# Redesigning a minibinder for a Flavobacterium CRP-like cAMP-binding protein

Target sequence: MQKLITYLNSLVRFTPESWELIKPVIIRRTFEKGELLSQPEATNDALYFVEQGYLRTFAIEESVEVNKGLYFEGELVAAIQGIAIEACESVTVLVLDKSTFFGDFELIPQLTVLWKNCLSFITSKIEAHNDFFTLYTPSERYEYIIKNKPELLERVQPHILASYLGVPNETLNRIKRRRLQLSM

Starting minibinder: DRRDRRDRRDERRERRRLRLADLLAALEREYEDFWGASHNGNRPEAQRHLRAIERLVDEMQDILDEA

Folding the sequences together gives this model.
């Protein structure tokens, strides 16, 4: 709950009164590794805030799984028809209803500000990610993870880490081996 | 006439709400597809999704500014 409060307050200052109205409708759920939080057939409007663990989203395209997003602690993921959400380790989420935050936004000025700030944040995030992949080689991206996000190396399965870095798994293995040789 | 003005205002508000809902659904899809393309190393496709997201966000921001 505290991570969610911190996230929302970074986007807009909720009054204590407004916060007390939404807290009771937030439901905590736990999922085991491999369980689906949402199936592709799902039609609910749920948002999942990751409190602990990490998730992946994927779709089935031409009979093949296609990985989409990776979501770690402090991130939100929406249930979307055609896209599955899977727990990649033991996961705890807070379940939110979109209608709570996006209903009559014109009647509540804080919701308009929340929407505008959320959209700006999303744009900044994907632009930064795109720059990261455009300006840096796979080896440089791997070195970034070692330096700035070392916990990912131990938590994340190799093929998922390769996907996160935007390379085939065999390319990641080659980068790892080359780095070990240089460190000798 | 007063009723007509209120009805037109209510209609505009509902149109904005419905349009925003449509744009949000498209944004959620494009966002997932951006990450999918990016994580598979398909930079041209990721760029197309990035540009689509930028256009969607700009339109949503314009609507929110009208509110």
């Amino acid at each position: 709950m505290q991570k969610l409060i911190t996230y929302l307050n970074s986007l807009v200052r909720f009054t204590p009164e407004s916060w007390e109205l939404i807290k009771p409708v937030i439901i905590r759920r736990t999922f085991e590794k491999g369980e689906l939080l949402s199936q592709p057939e799902a039609t609910n409007d749920a948002l999942y805030f990751v409190e602990q663990g990490y998730l992946r989203t994927f779709a089935i395209e031409e009979s093949v799984e296609v990985n989409k997003g990776l979501y770690f602690e402090g991130e939100l993921v929406a249930a979307i028809q055609g896209i599955a959400i899977e727990a990649c380790e033991s996961v705890t989420v807070l379940v939110l209803d979109k209608s709570t935050f996006f209903g009559d936004f014109e009647l509540i000025p804080q919701l308009t500000v929340l929407w505008k700030n959320c959209l700006s944040f999303i744009t900044s995030k994907i632009e930064a990610h795109n720059d990261f992949f455009t300006l840096y080689t796979p080896s440089e991206r791997y070195e970034y993870i070692i330096k700035n996000k070392p916990e990912l190396l131990e938590r994340v399965q190799p093929h998922i880490l390769a996907s996160y870095l935007g390379v085939p798994n065999e390319t990641l293995n080659r980068i790892k081996r080359r780095r070990l040789q240089l460190s000798m | 006439d007063r009723r007509d003005r209120r009805d037109r205002r209510d209609e505009r508000r509902e149109r904005r709400r419905l349009r925003l809902a449509d744009l949000l659904a498209a944004l959620e899809r494009e966002y997932e597809d951006f990450w999918g393309a990016s994580h598979n190393g398909n930079r041209p496709e990721a760029q197309r999704h990035l540009r689509a997201i930028e256009r969607l966000v700009d339109e949503m921001q314009d609507i929110l500014d009208e509110a």

All structures and binding effects here are computational predictions, not experimental measurements.

## Trp35Glu + Gln47Tyr

Q: Could Trp35Glu + Gln47Tyr boost binding to the target?

A: No, predicted binding falls sharply, and no reliable complex emerges. In the starting design, Trp35 rests against target Gly69, Lys125 and His129, while Gln47 hydrogen-bonds to target Asn130. Replacing a broad ring with a carboxylate may be costly, but either substitution could be responsible. The starting design remains the parent.

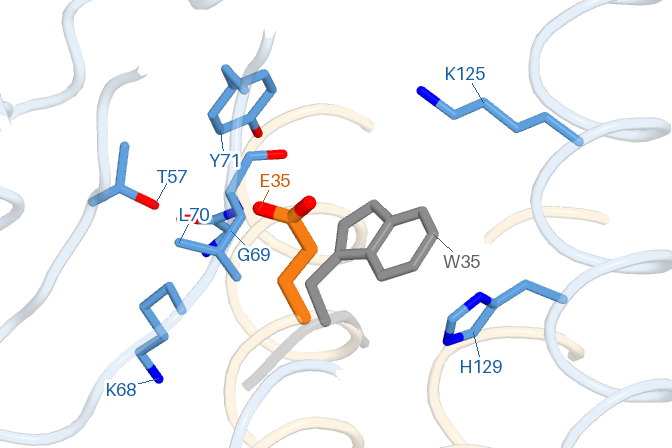
Trp35Glu overlaid on the parent's pose near target Gly69, Lys125 and His129, with the old side chain gray, the new one orange and target residues blue. Each close-up shows one of several predicted models, with close polar atoms joined by dashes; some don't hold up in repeat predictions, and the text doesn't count them.

## Arg13Lys + Leu27Glu + Arg43Met + Leu64Tyr

Q: Is this mutant a stronger binder, a weaker binder, or unchanged?

A: Much weaker in the model, which cannot place it with confidence. The parent's Leu64 nestles among target Phe105, Thr112, Trp115 and Lys116, where tyrosine may be too bulky. Leu27Glu also puts a charge near target Leu119, so the cause is uncertain.

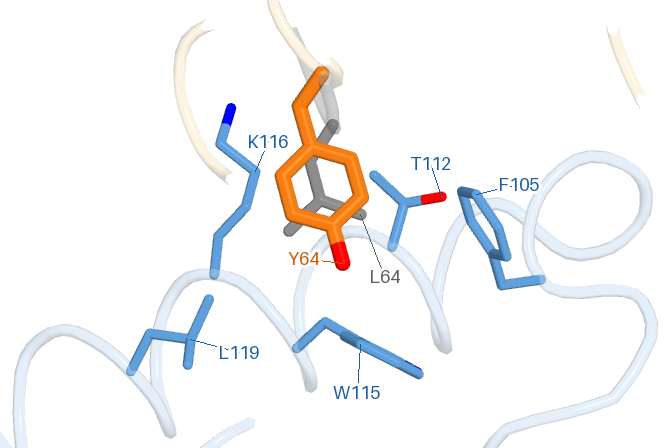
Leu64Tyr overlaid on the parent's pose beside target Phe105, Thr112, Trp115 and Lys116.

## Glu28Asn + Glu32Asp + Met60Ile + Leu64Arg

Q: Might this mutant be expected to bind more poorly?

A: Yes, far poorer binding is expected, with no dependable pose. In the parent, Glu28 forms a salt bridge with target Lys98, and Glu32 hydrogen-bonds to target Thr57 and Tyr71. Shorter side chains may not reach these partners. The other substitutions alter Met60 and Leu64, both of which lie against target Trp115.

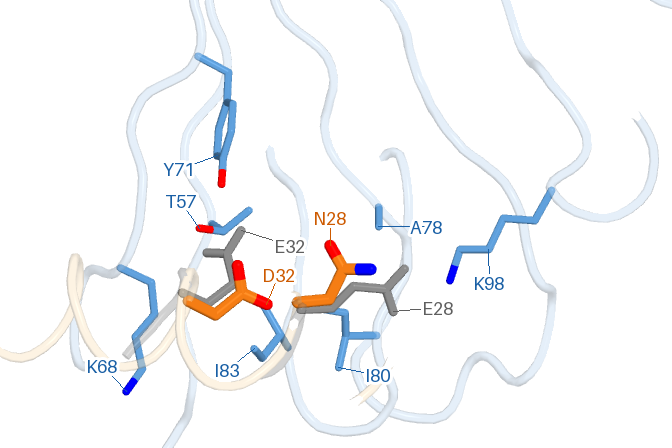
Glu32Asp and Glu28Asn overlaid on the parent's pose near target Thr57, Tyr71 and Lys98.

## Phe34Tyr + Glu54Lys

Q: Would you expect Phe34Tyr + Glu54Lys to destabilise the complex?

A: No, the complex is predicted to be more stable. Tyr34 keeps the ring's packing against target Ile126, His129 and Asn130, and adds hydrogen bonds to His129 and the Asn130 backbone. On the binder's second helix, Lys54 turns a like-charge encounter with target Glu127 into a salt bridge. Both plausibly help, and this mutant becomes the parent.

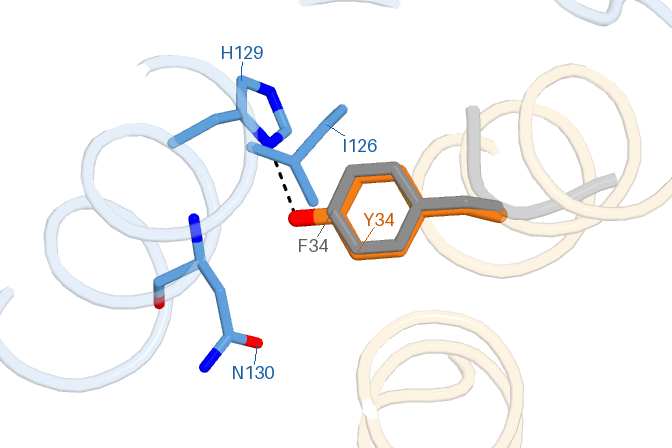
Phe34Tyr beside target Ile126, His129 and Asn130.

## Arg17Ser + Tyr34Gln + Arg43Trp + Val57Lys

Q: Do these substitutions tend to improve or spoil binding?

A: They spoil predicted binding badly, leaving no trustworthy pose. Gln34 gives up the aromatic ring, Trp43 replaces an arginine that hydrogen-bonds to target Asn130, and Lys57 brings charge to a nonpolar contact with target Leu119. Any of these could matter.

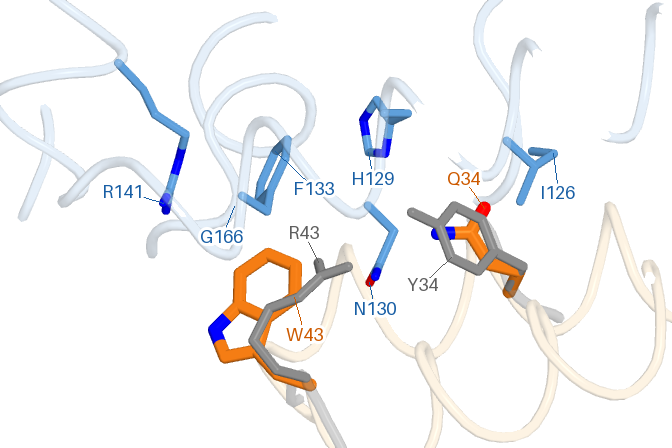
Tyr34Gln and Arg43Trp overlaid on the parent's pose near target His129, Asn130 and Phe133.

## Arg16Ala + Ala67Ile

Q: Could Arg16Ala + Ala67Ile strengthen binding?

A: No, predicted binding stays level. Ala16 loses the salt bridge to target Glu106, while Ile67, at the binder's C-terminus, keeps contact with target Phe105 but not Glu106. The bridge seems dispensable, unless the isoleucine compensates. The parent stays.

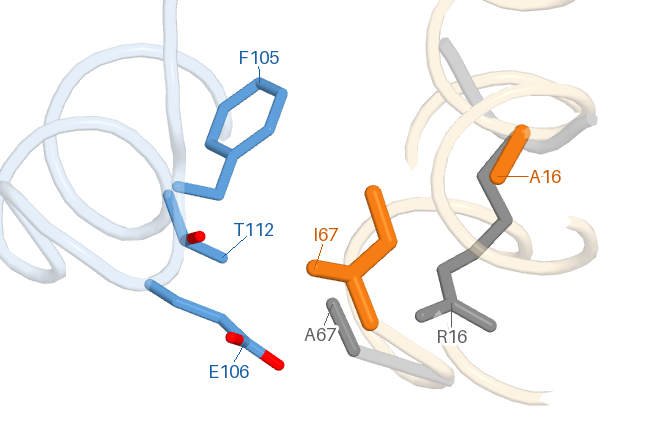
Ala67Ile and Arg16Ala near target Phe105 and Glu106.

## Tyr31Arg + Gly36Ala + Arg43Ala + Leu64Lys

Q: Which bin fits this mutant: stronger, weaker, or no change?

A: Far weaker, by prediction, and the binder docks differently. Tyr31 packs against target Tyr71, Ile122 and Ile126 in the parent, whereas Arg31 ends up beside the like-charged target Lys125. Lys64 leaves the target's Trp115 patch and pairs with its Asp131, and Ala36 and Ala43 make no lasting contact. Charging two packing positions probably undermines the original pose.

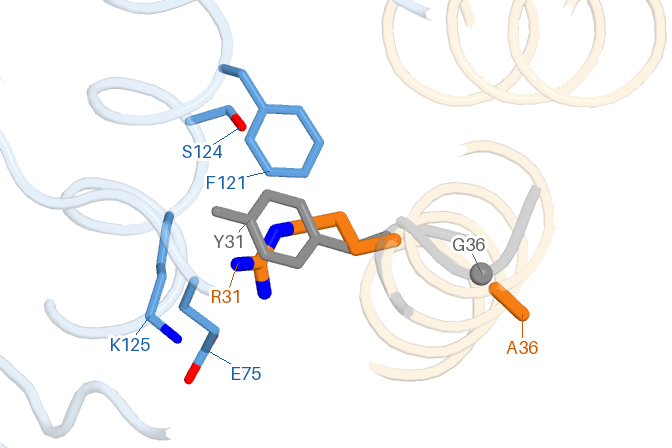
Tyr31Arg and Gly36Ala, with the parent laid onto the mutant's pose, near target Phe121 and Lys125.

## Glu28Phe + Trp35His

Q: Should we expect poorer binding from Glu28Phe + Trp35His?

A: No, modelled binding is similar. Phe28 gives up the salt bridge with target Lys98 but packs against target Leu47 as well as Ala78 and Ile80, perhaps an even trade. His35 touches the same target residues as tryptophan, suggesting that a smaller side chain suffices. Neither substitution is kept.

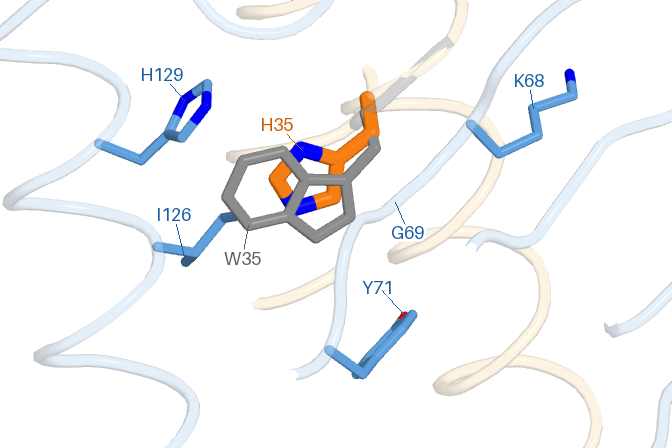
Trp35His beside target Lys68, Gly69, Ile126 and His129.

## Leu24Val + Tyr34His

Q: Is Leu24Val + Tyr34His likely to destabilise the complex?

A: Yes, the computed complex is less stable. His34 hydrogen-bonds to target Asn130 but loses target Ile126 and His129, and the binder's Glu32 lets go of target Thr57. Val24 picks up target Phe102. The smaller ring at 34 may cover too little of the target helix, though its effect is not isolated.

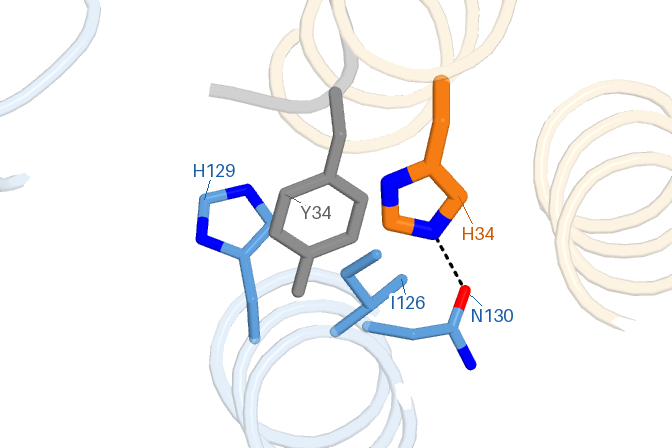
Tyr34His beside target Ile126, His129 and Asn130.

## Arg17Leu + Leu20Phe + Trp35Leu + Ala67Ile

Q: Does this combination improve binding or spoil it?

A: It improves predicted binding. Leu17 touches target Phe105, where arginine touched target Gly103, and Phe20 shifts from Phe105 to target Phe102 and Trp115. Ile67 stays on Phe105, while Leu35 retains target Lys68, Gly69 and His129. Fuller coverage of the aromatic patch is a plausible reason, although no single substitution can take the credit. This mutant becomes the parent.

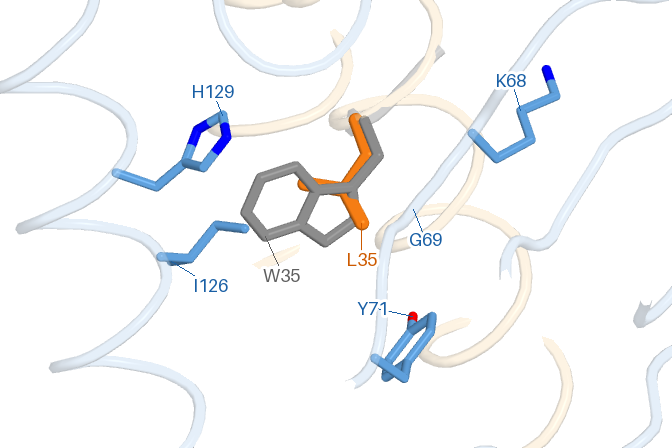
Trp35Leu beside target Lys68, Gly69 and His129.

## Leu24Lys + Leu35Glu

Q: Could Leu24Lys + Leu35Glu tighten binding?

A: No, predicted binding drops steeply, and no convincing pose is found. Leu24 lies against target Lys98, Phe102 and Trp115, so lysine would put positive charge beside both aromatic rings and another lysine. Glu35 again features in a large loss, though again with a companion.

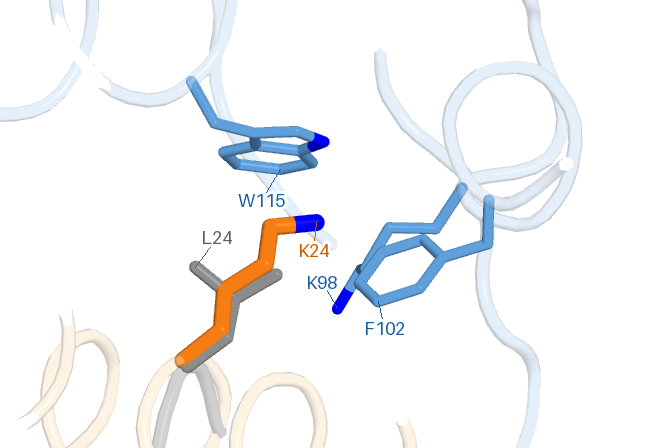
Leu24Lys overlaid on the parent's pose near target Lys98, Phe102 and Trp115.

## Asp1His + His39Ser

Q: Stronger, weaker or unchanged: where does Asp1His + His39Ser belong?

A: Unchanged, according to the model. Ser39 loses histidine's contacts with target His129, Phe133 and Tyr164, but keeps the hydrogen bond to the target's Lys68 backbone and adds bonds to its Ser163, which may compensate. Binder position 1 has no persistent contact either way. The parent stays.

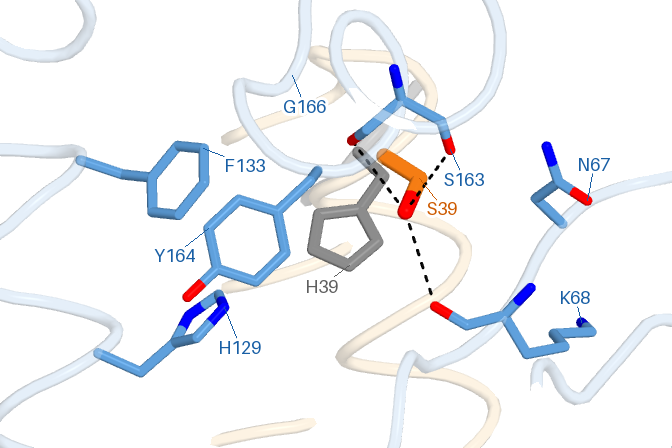
His39Ser among target Lys68, His129, Phe133, Ser163 and Tyr164.

## Phe20Leu + Tyr34Phe + Ser38Val + His39Ser

Q: Might this mutant bind more poorly?

A: Yes, poorer binding is expected. Leu20 keeps target Trp115 but loses Phe102, and Phe34 loses tyrosine's hydrogen bonds and its contact with target Ile126. Val38 gains target Phe133, and Ser39 again bonds to target Ser163. Since Ser39 was tolerated before, the reversions at 20 and 34 are likelier causes.

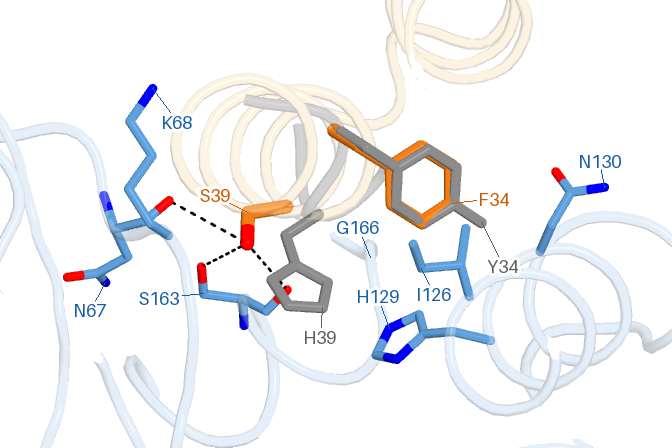
His39Ser and Tyr34Phe near target His129, Asn130 and Ser163.

## His39Ser + Glu66Asp

Q: Would you expect His39Ser + Glu66Asp to destabilise the complex?

A: No, predicted stability stays about the same. Ser39 once more bonds to target Ser163 and the Lys68 backbone, and neither acid at binder position 66 engages the target. The parent is retained.

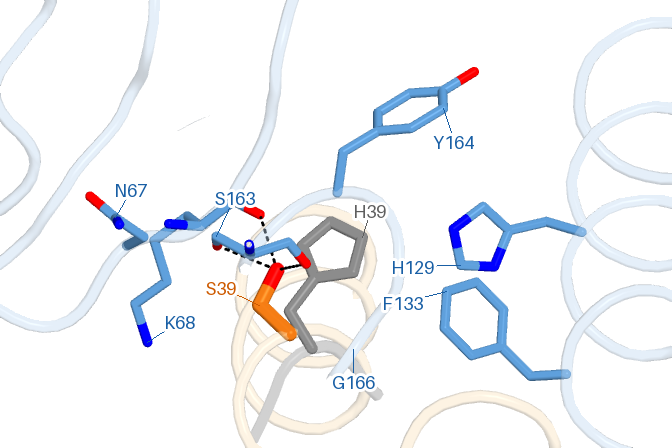
His39Ser near target Lys68 and Ser163.

## Asp4Ser + Asp10Glu

Q: Does Asp4Ser + Asp10Glu help or harm binding?

A: It seems to do neither in the prediction. Both positions lie early in the binder's first helix and make no sustained target contact before or after, so little effect is unsurprising. Neither substitution is kept.

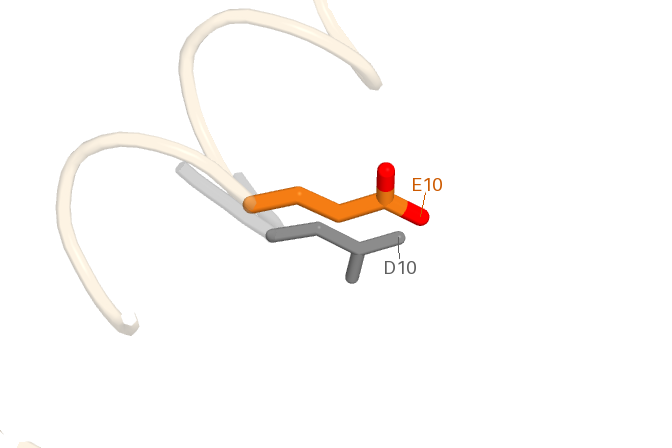
Asp10Glu, with no target residue close enough to draw.

## The resulting design

The best design carries Arg17Leu + Leu20Phe + Phe34Tyr + Trp35Leu + Glu54Lys + Ala67Ile. It has a confidently modelled interface and is predicted to bind far better than the start.

Final sequence: DRRDRRDRRDERRERRLLRFADLLAALEREYEDYLGASHNGNRPEAQRHLRAIKRLVDEMQDILDEI

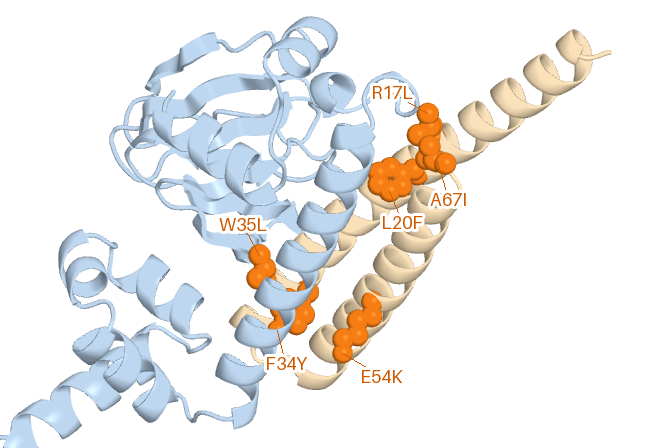
The final complex, with the target pale blue, the binder pale orange and side chains that differ from the start as orange spheres.

## What this target wants

The predictions favor nonpolar coverage of the target's Phe102, Phe105 and Trp115, supplied by binder Leu17, Phe20, Leu24, Leu64 and Ile67. Along the adjoining target helix, binder Val57 and Met60 cover Leu119, and Tyr31 covers Ile122 and Ile126. Binder position 34 does best with tyrosine, which both packs and hydrogen-bonds at target His129 and Asn130.

The favored polar pairings are binder Glu32 with target Thr57 and Tyr71, and binder Lys54 with target Glu127. Binder position 35 accepts tryptophan, histidine or leucine, and 39 accepts histidine or serine. Changes at 1, 4, 10 and 66 appear to matter little.

The models argue against new charges at binder positions 24, 31, 35, 57 and 64, and against a smaller side chain than tyrosine at 34. Each warning comes from combined substitutions, so it is an inference rather than an isolated effect.